A tryptophan on a helix of the target, a bacterial phasin domain-containing protein, offered a broad ring for packing and an NH group for hydrogen bonding. A 94-residue minibinder was modelled against the surface around it. All structures and binding outcomes here were computational estimates, and none was measured.

Target sequence: MLQLEMIKQMIEFNRTAFDNTFKAMSMVQDQTEEMLLAYMEKAPWMPSEGKKVLKEWLDKCKKARDEYKKIVNDGFKKMEDIFSKSEKEAKKSAEAKSK

Starting binder: SSEREREFARRLREFLERFDEAAERGELDREVLREFKDELAEILARYGPDRARRFRERFDPYLELLLAYFREHGPSPEGARLFMRLILVAAFPP

Backbone model:
């Protein structure tokens, strides 16, 4: 009972820590991208084909970040489902014994 | 001129692809990052030795920040790509 509550709290803590860290990193990445795009606008020496490569790479990075978030969040959902099933079985077993 | 533009774009694309592959494999250590520094500086030198010099001066603080980040959090492709954005900002000032 107490150990199950500790495990539940540990899962939620790690999920919350991931979400907060990911949000903070994403904000810095977005701001850095905005700066890079503004610099490219003011860089007449850089060929337009180079600017296109950078924009494509920035888009690729954003998609990879979103996919990574999805994979991690799906993992947390799986852990939560496994824990919920274990909790239900423990409760069911305790109820059967008390009859 | 257009061939020169295509060559710059090709070299930059290949550079970024190699960086992404190294980041995905967790293979970005100090020596590898110095190799990426030298390659980007070489690409920039074609547009002026001053650009390559300024880039080299700006790069080293970002290198140390990335390595410190990896020591604390472990290698991650997302962290590596954040620092590459900062490196590119250092490479392409107006």
């Amino acid at each position: 009972m107490l150990q199950l509550e500790m495990i539940k709290q540990m899962i939620e803590f790690n999920r919350t820590a991931f979400d907060n860290t990911f949000k903070a990193m994403s904000m810095v990445q977005d701001q850095t991208e905005e700066m890079l795009l503004a610099y490219m606008e003011k860089a007449p020496w850089m060929p337009s084909e180079g600017k296109k490569v950078l924009k494509e790479w920035l888009d690729k990075c954003k998609k990879a970040r979103d996919e990574y978030k999805k994979i991690v969040n799906d993992g947390f959902k799986k852990m939560e489902d496994i824990f919920s099933k274990s909790e239900k079985e423990a409760k069911k077993s305790a109820e059967a014994k008390s009859k | 001129s257009s061939e020169r533009e295509r060559e710059f774009a090709r070299r930059l694309r290949e550079f970024l692809e190699r960086f992404d592959e190294a980041a995905e494999r967790g293979e970005l250590d100090r020596e590898v990052l110095r190799e990426f520094k030298d390659e980007l500086a070489e690409i920039l030198a074609r547009y002026g030795p001053d650009r390559a010099r300024r880039f080299r001066e700006r790069f080293d603080p970002y290198l140390e920040l990335l390595l410190a980040y990896f020591r604390e959090h472990g290698p991650s492709p997302e962290g590596a790509r954040l620092f590459m954005r900062l490196i590119l900002v250092a490479a392409f000032p107006p």

That tryptophan, target W57, lay against binder helices 1 and 4, while a second, target W45, sat in a loop reached by helices 2, 3 and 4. Each mutant was made by substitution in the best binder so far, called the incumbent.

## Mutant 1: R85P

In helix 4, R85P replaced an arginine that lay across target Q29, T32, W57, L58 and C61. Predicted binding hardly changed, and the starting design stayed. The proline touched target T32, E33 and L58. Since proline is short and tends to strain helices, the arginine's broad reach probably contributed little net benefit.

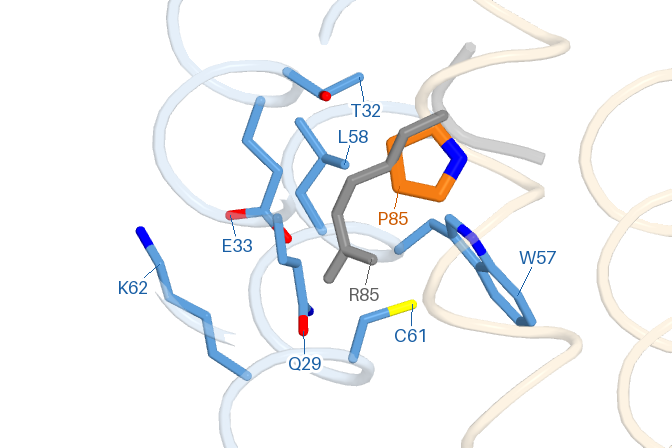
R85P near target Q29, T32, E33, W57 and L58, with the old side chain gray, the new one orange and target residues blue. Here and below, any dashes link polar atoms that lie close in one sampled model; the description keeps to bonds found in a majority of the models.

## Mutant 2: R51M/G79Q/L88I

Before these substitutions, binder R51 in helix 3 rested on target W45. In helix 4, G79 grazed target M25 and L88 met target L36, L54 and W57. The mutant was predicted to bind more weakly and was dropped. The methionine kept target W45, the glutamine found no steady partner, and the isoleucine retained only target L36. Binder P94 also left target Y39 and K42. Poorer packing at position 88 was a plausible cause, though not an isolated one.

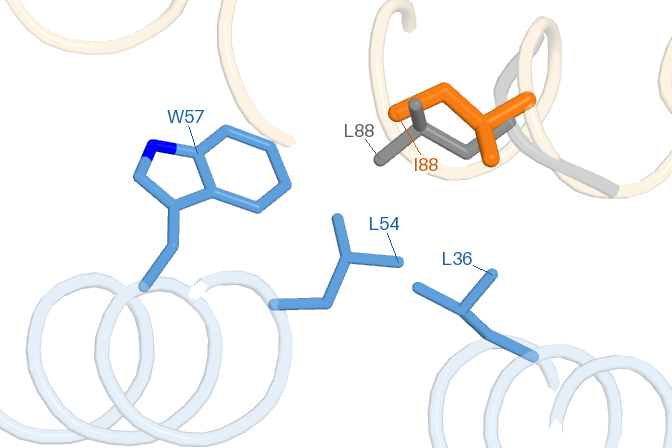
L88I beside target L36, L54 and W57.

## Mutant 3: E5D

E5D shortened a helix 1 glutamate that leaned on target P47. This mutant was predicted to bind more tightly and became the incumbent. The aspartate still touched target P47 and sat near target E49, a like charge, so the contacts did not explain the gain.

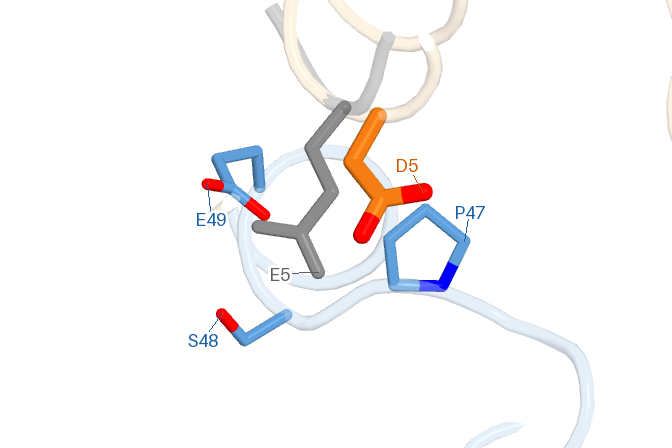
E5D with target P47, S48 and E49.

## Mutant 4: R51W/R85Y/L88A

These substitutions replaced the arginine on target W45, the arginine spanning target T32 and W57, and the leucine beside target L36. The mutant was predicted to bind far more weakly and was discarded. No reliable bound arrangement emerged. Adding bulky rings while cutting back a central leucine may have spoiled the fit, but their effects could not be separated.

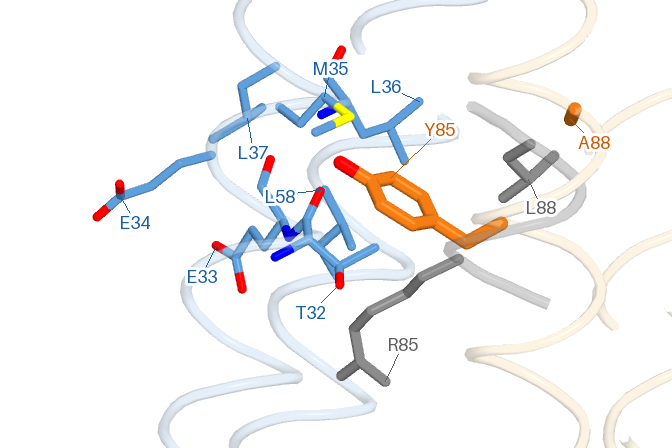
R85Y and L88A laid onto the earlier design's pose, near target T32, E33, L36 and L58.

## Mutant 5: R13I

R13I removed a helix 1 arginine that lay against target V53 and formed a salt bridge with target E56. Predicted binding fell steeply, and the incumbent stood. The mutant could not be placed on the target with confidence. Isoleucine offers hydrocarbon but neither charge nor reach, suggesting that the salt bridge helped to position helix 1.

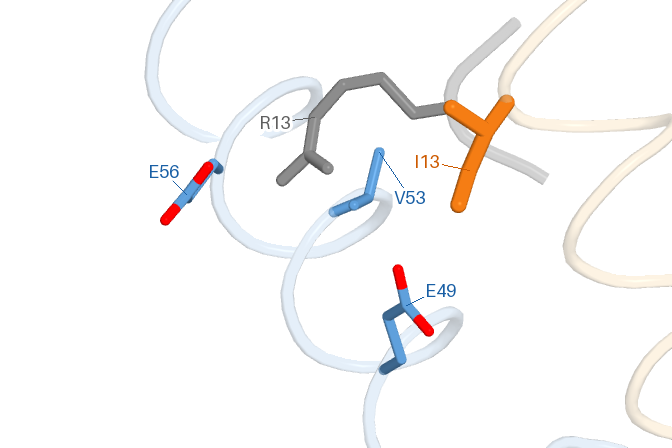
R13I near target E49, V53 and E56.

## Mutant 6: Y69L/F92Y

Binder Y69 in helix 3 had only brushed target M25, whereas F92 in helix 4 nestled among target W45, M46 and L54. With both replaced, the binder was predicted to bind more weakly, and neither change was kept. The leucine had no steady contact. The new tyrosine met target L36, Y39, M40, A43, W45 and M46, while binder P94 lost target Y39. Burying a hydroxyl may have been costly, although Y69L could also have been responsible.

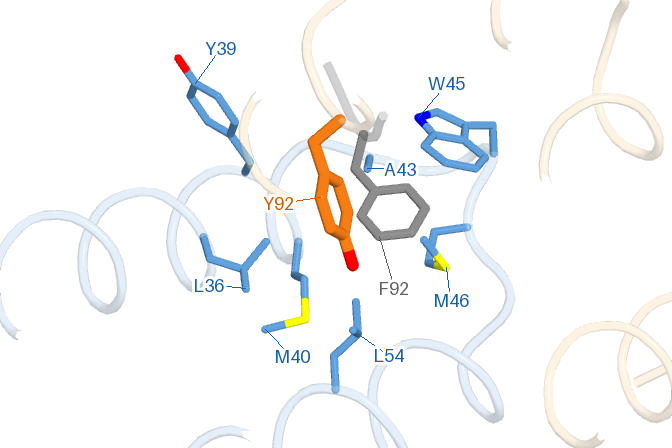
F92Y among target L36, Y39, M40, W45, M46 and L54.

## Mutant 7: R81I

In helix 4, R81I exchanged an arginine touching target W57 and C61 for a branched hydrocarbon. The prediction was essentially level, leaving the incumbent in place. The isoleucine kept only target C61, so neither the charge nor the tryptophan contact seemed essential here.

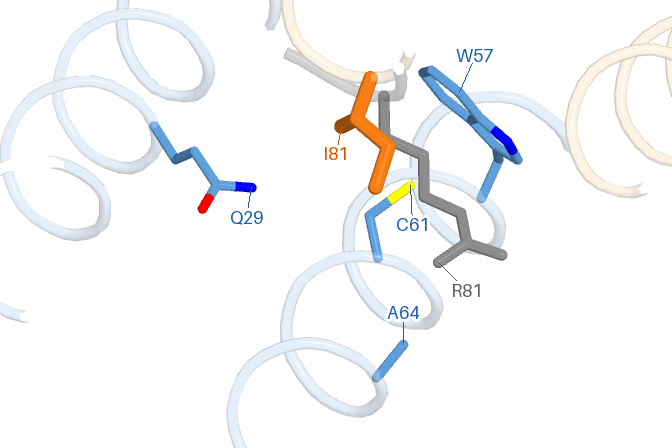
R81I with target Q29, W57, C61 and A64.

## Mutant 8: R81N/L86R/P93A

The same arginine was changed along with binder L86, which rested on target T32 from helix 4, and P93, a loop residue skimming target Y39 and W45. Tighter binding was predicted, and all three substitutions were carried forward.

The asparagine touched target C61, the new arginine merely grazed target V28 and T32, and the alanine settled on target Y39. Binder R85 gained a hydrogen bond to the backbone of target Q29 and a salt bridge with target E33, while binder F92 reached target L36. Helix 4 may have seated better, but no single substitution could be credited.

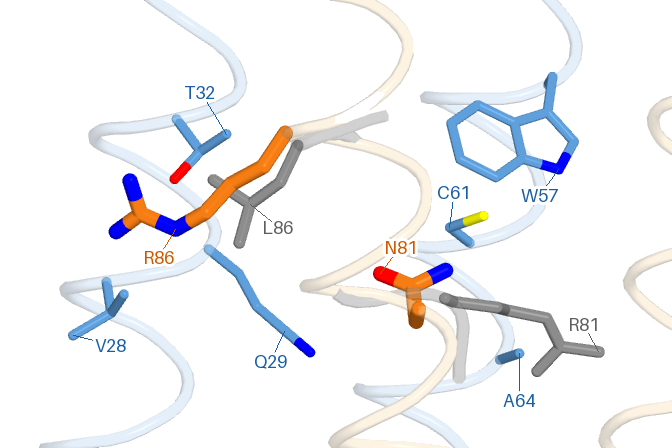
R81N and L86R near target V28, Q29, T32, W57 and C61.

## Mutant 9: M84L/V89A

Both positions lay in helix 4, M84 against target W57 and V89 against target M35, L36 and Y39. The mutant was predicted to bind more tightly and took over as incumbent. Both new residues kept those partners. Binder R86 gained target M35 and binder F92 gained target Y39 and M40, although some packing lapsed, including that of binder L12 on target L54. Alanine's small size and preference for helices may have helped, but so may the leucine.

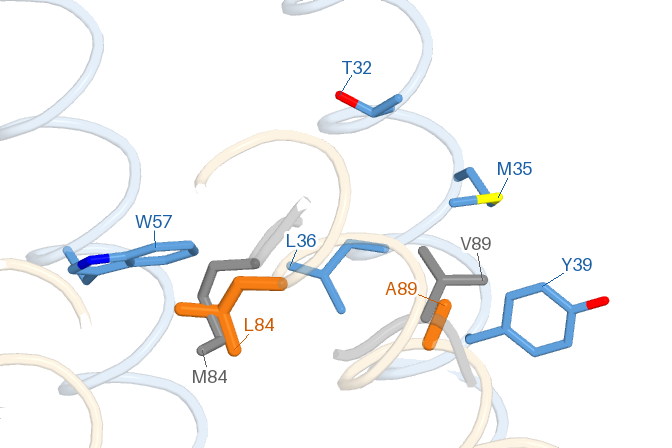
M84L and V89A with target M35, L36, Y39 and W57.

## Mutant 10: L63A/E78L/L82A

Binder L63 in helix 3 had no steady target partner. In helix 4, E78 touched target M25 and L82 covered target V28 and Q29. Replacing all three weakened predicted binding, so the incumbent remained. Position 63 stayed off the interface, and binder L78 met target Y68 and hydrogen-bonded through its backbone to target Q29. Binder A82 scarcely reached that glutamine, suggesting a cost from lost packing.

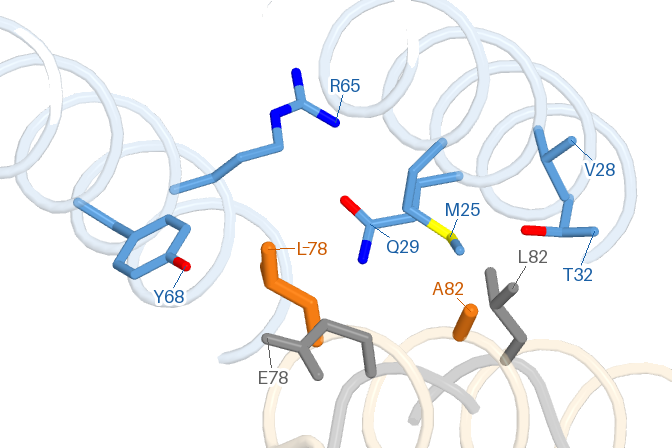
E78L and L82A near target M25, V28, Q29 and Y68.

## Mutant 11: R51K/E78L/R85A

Here binder R51 had touched target W45, and binder E78 target M25. Binder R85 had hydrogen-bonded to the backbone of target Q29 and lain on target T32, L36 and W57. The mutant was predicted to bind about as tightly and was not adopted. The lysine kept target W45, the leucine met target A64, R65 and Y68, and the alanine retained only target W57. The arginine at 85 again looked dispensable, although gains elsewhere could have masked a loss.

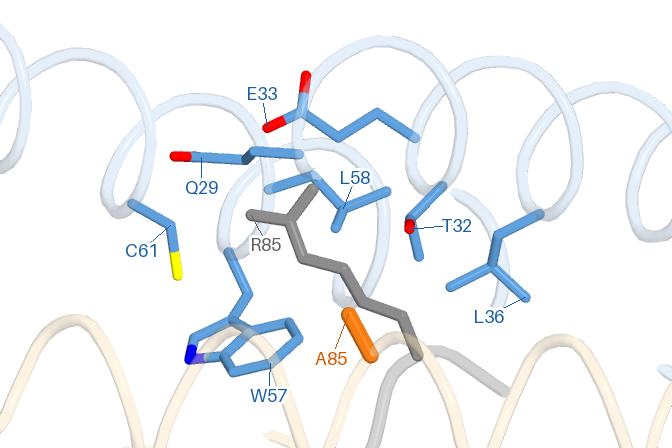
R85A beside target Q29, T32, L36 and W57.

## Mutant 12: F8M/Y47E/L84I

Binder F8 in helix 1 had contacted target W45, M46, P47 and G50, Y47 in helix 2 had covered target W45 and P47, and binder L84 had met target W57. Weaker binding was predicted, and the mutant was set aside. The methionine kept only target M46 and P47, and the glutamate only target W45. The isoleucine stayed on target W57, but binder L88 lost it. Thinner aromatic cover over the target loop was one possible cause, and branching near the backbone at position 84 another.

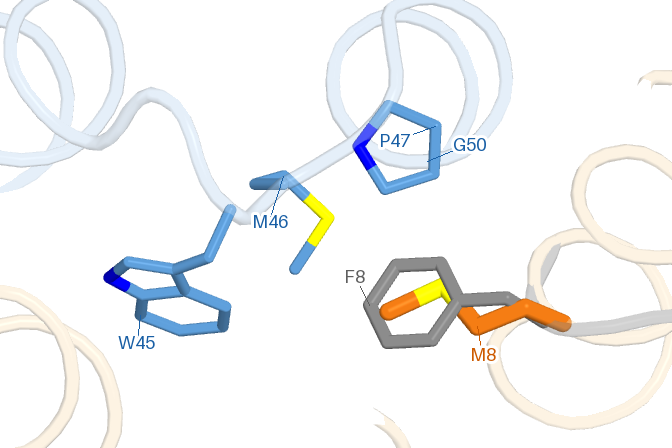
F8M against target W45, M46, P47 and G50.

## Mutant 13: L88V

L88V shortened the helix 4 leucine between target L36 and W57. The mutant was predicted to bind more weakly, so leucine stayed. Valine touched the same partners, but binder R85 lost its hydrogen bond to target Q29, and binder F8 left target W45. Like the isoleucine tried earlier, valine branches next to the backbone, which probably suited this helical site less well.

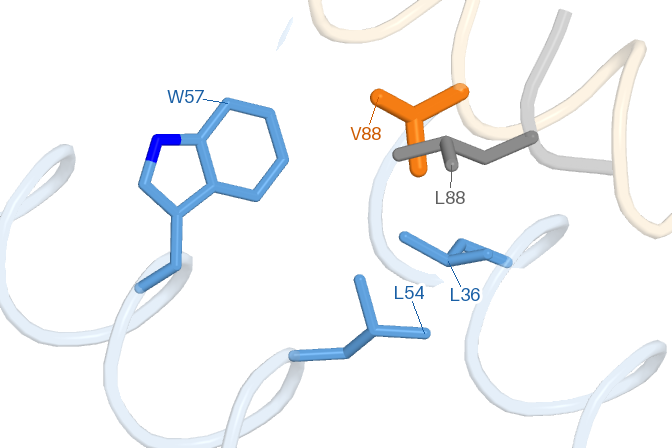
L88V with target L36, L54 and W57.

## Mutant 14: Y47M/G79A

This pair replaced the binder tyrosine over target W45 and P47 and a helix 4 glycine with no steady partner. Predicted affinity held roughly constant, and the incumbent was retained. The methionine kept target W45, and the alanine lightly brushed target M25. A ring at position 47 therefore appeared optional when a nonpolar chain took its place.

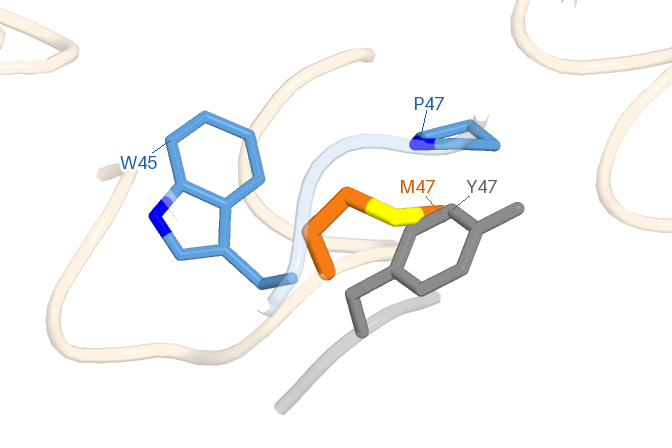
Y47M beside target W45 and P47.

## Mutant 15: L82A

L82A alone trimmed the helix 4 leucine covering target V28 and Q29. The result was predicted to bind more weakly and was rejected. The alanine made only glancing contact with target Q29, and binder R85 lost its hydrogen bond to that residue. Nonpolar bulk here probably supported helix 4, and its removal could have accounted for mutant 10 as well.

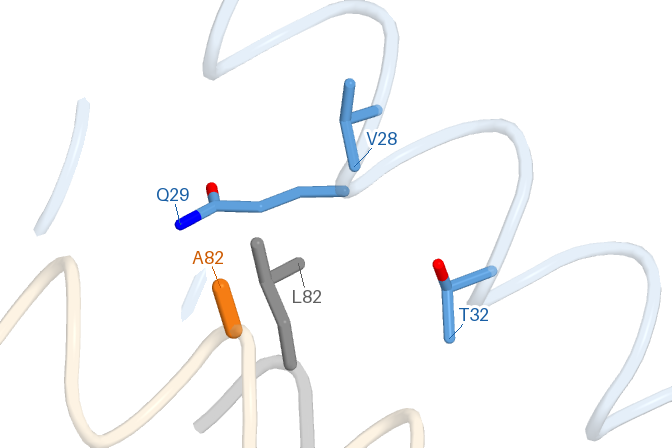
L82A near target V28, Q29 and T32.

## Mutant 16: G48A/R51K/R85A

Binder G48, in a loop, had no steady contact, while the two arginines engaged target W45 and target Q29, T32, L36 and W57, respectively. Binding was predicted to be much the same, and the incumbent stayed. Binder A48 and K51 both touched target W45, and binder A85 kept target W57. As in mutant 11, both arginines seemed replaceable.

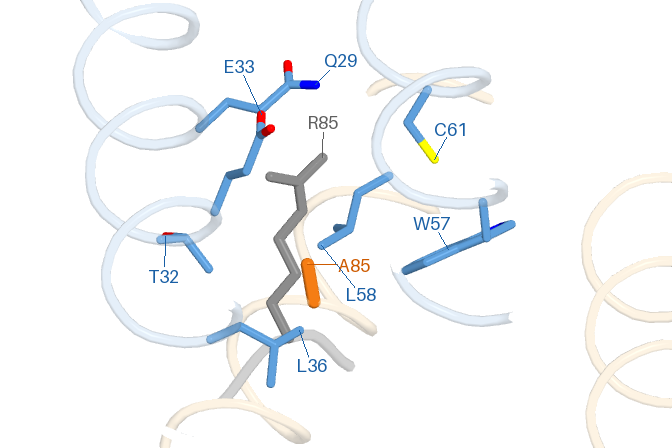
R85A among target Q29, T32, L36, W57 and L58.

## What the predictions favored

The best design was mutant 9, which carried E5D/R81N/M84L/L86R/V89A/P93A and was predicted to bind far more tightly than the start, with a confidently modelled interface.

Final binder: SSERDREFARRLREFLERFDEAAERGELDREVLREFKDELAEILARYGPDRARRFRERFDPYLELLLAYFREHGPSPEGANLFLRRILAAAFAP

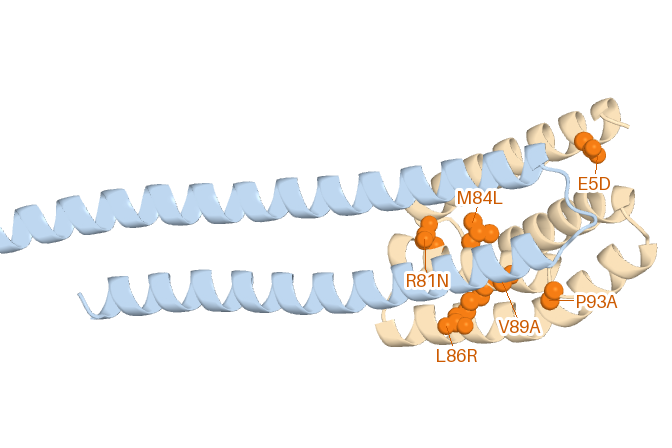
The final complex, with the target pale blue, the binder pale orange and side chains that differ from the start as orange spheres.

The predictions favored a largely nonpolar face on helices 1 and 4, supported by an arginine at binder position 13 paired with target E56. Single substitutions supported that arginine, leucine at 82 against target V28 and Q29, and leucine at 88 between target L36 and W57. They also favored aspartate at 5, for unclear reasons.

Evidence from combined substitutions was less direct, but pointed to phenylalanines at binder positions 8 and 92 around the target's W45 loop, leucine at 84 together with alanine at 89, and the binder trio N81, R86 and A93. Binder L16 packed against target W57 and binder D20 hydrogen-bonded to it, though neither was varied.

Binder positions 47, 51, 81 and 85 tolerated some change. The changes to avoid, by these predictions, were loss of the charged arginine at 13, truncation at 82, valine and probably isoleucine at 88, and possibly a hydroxyl at 92.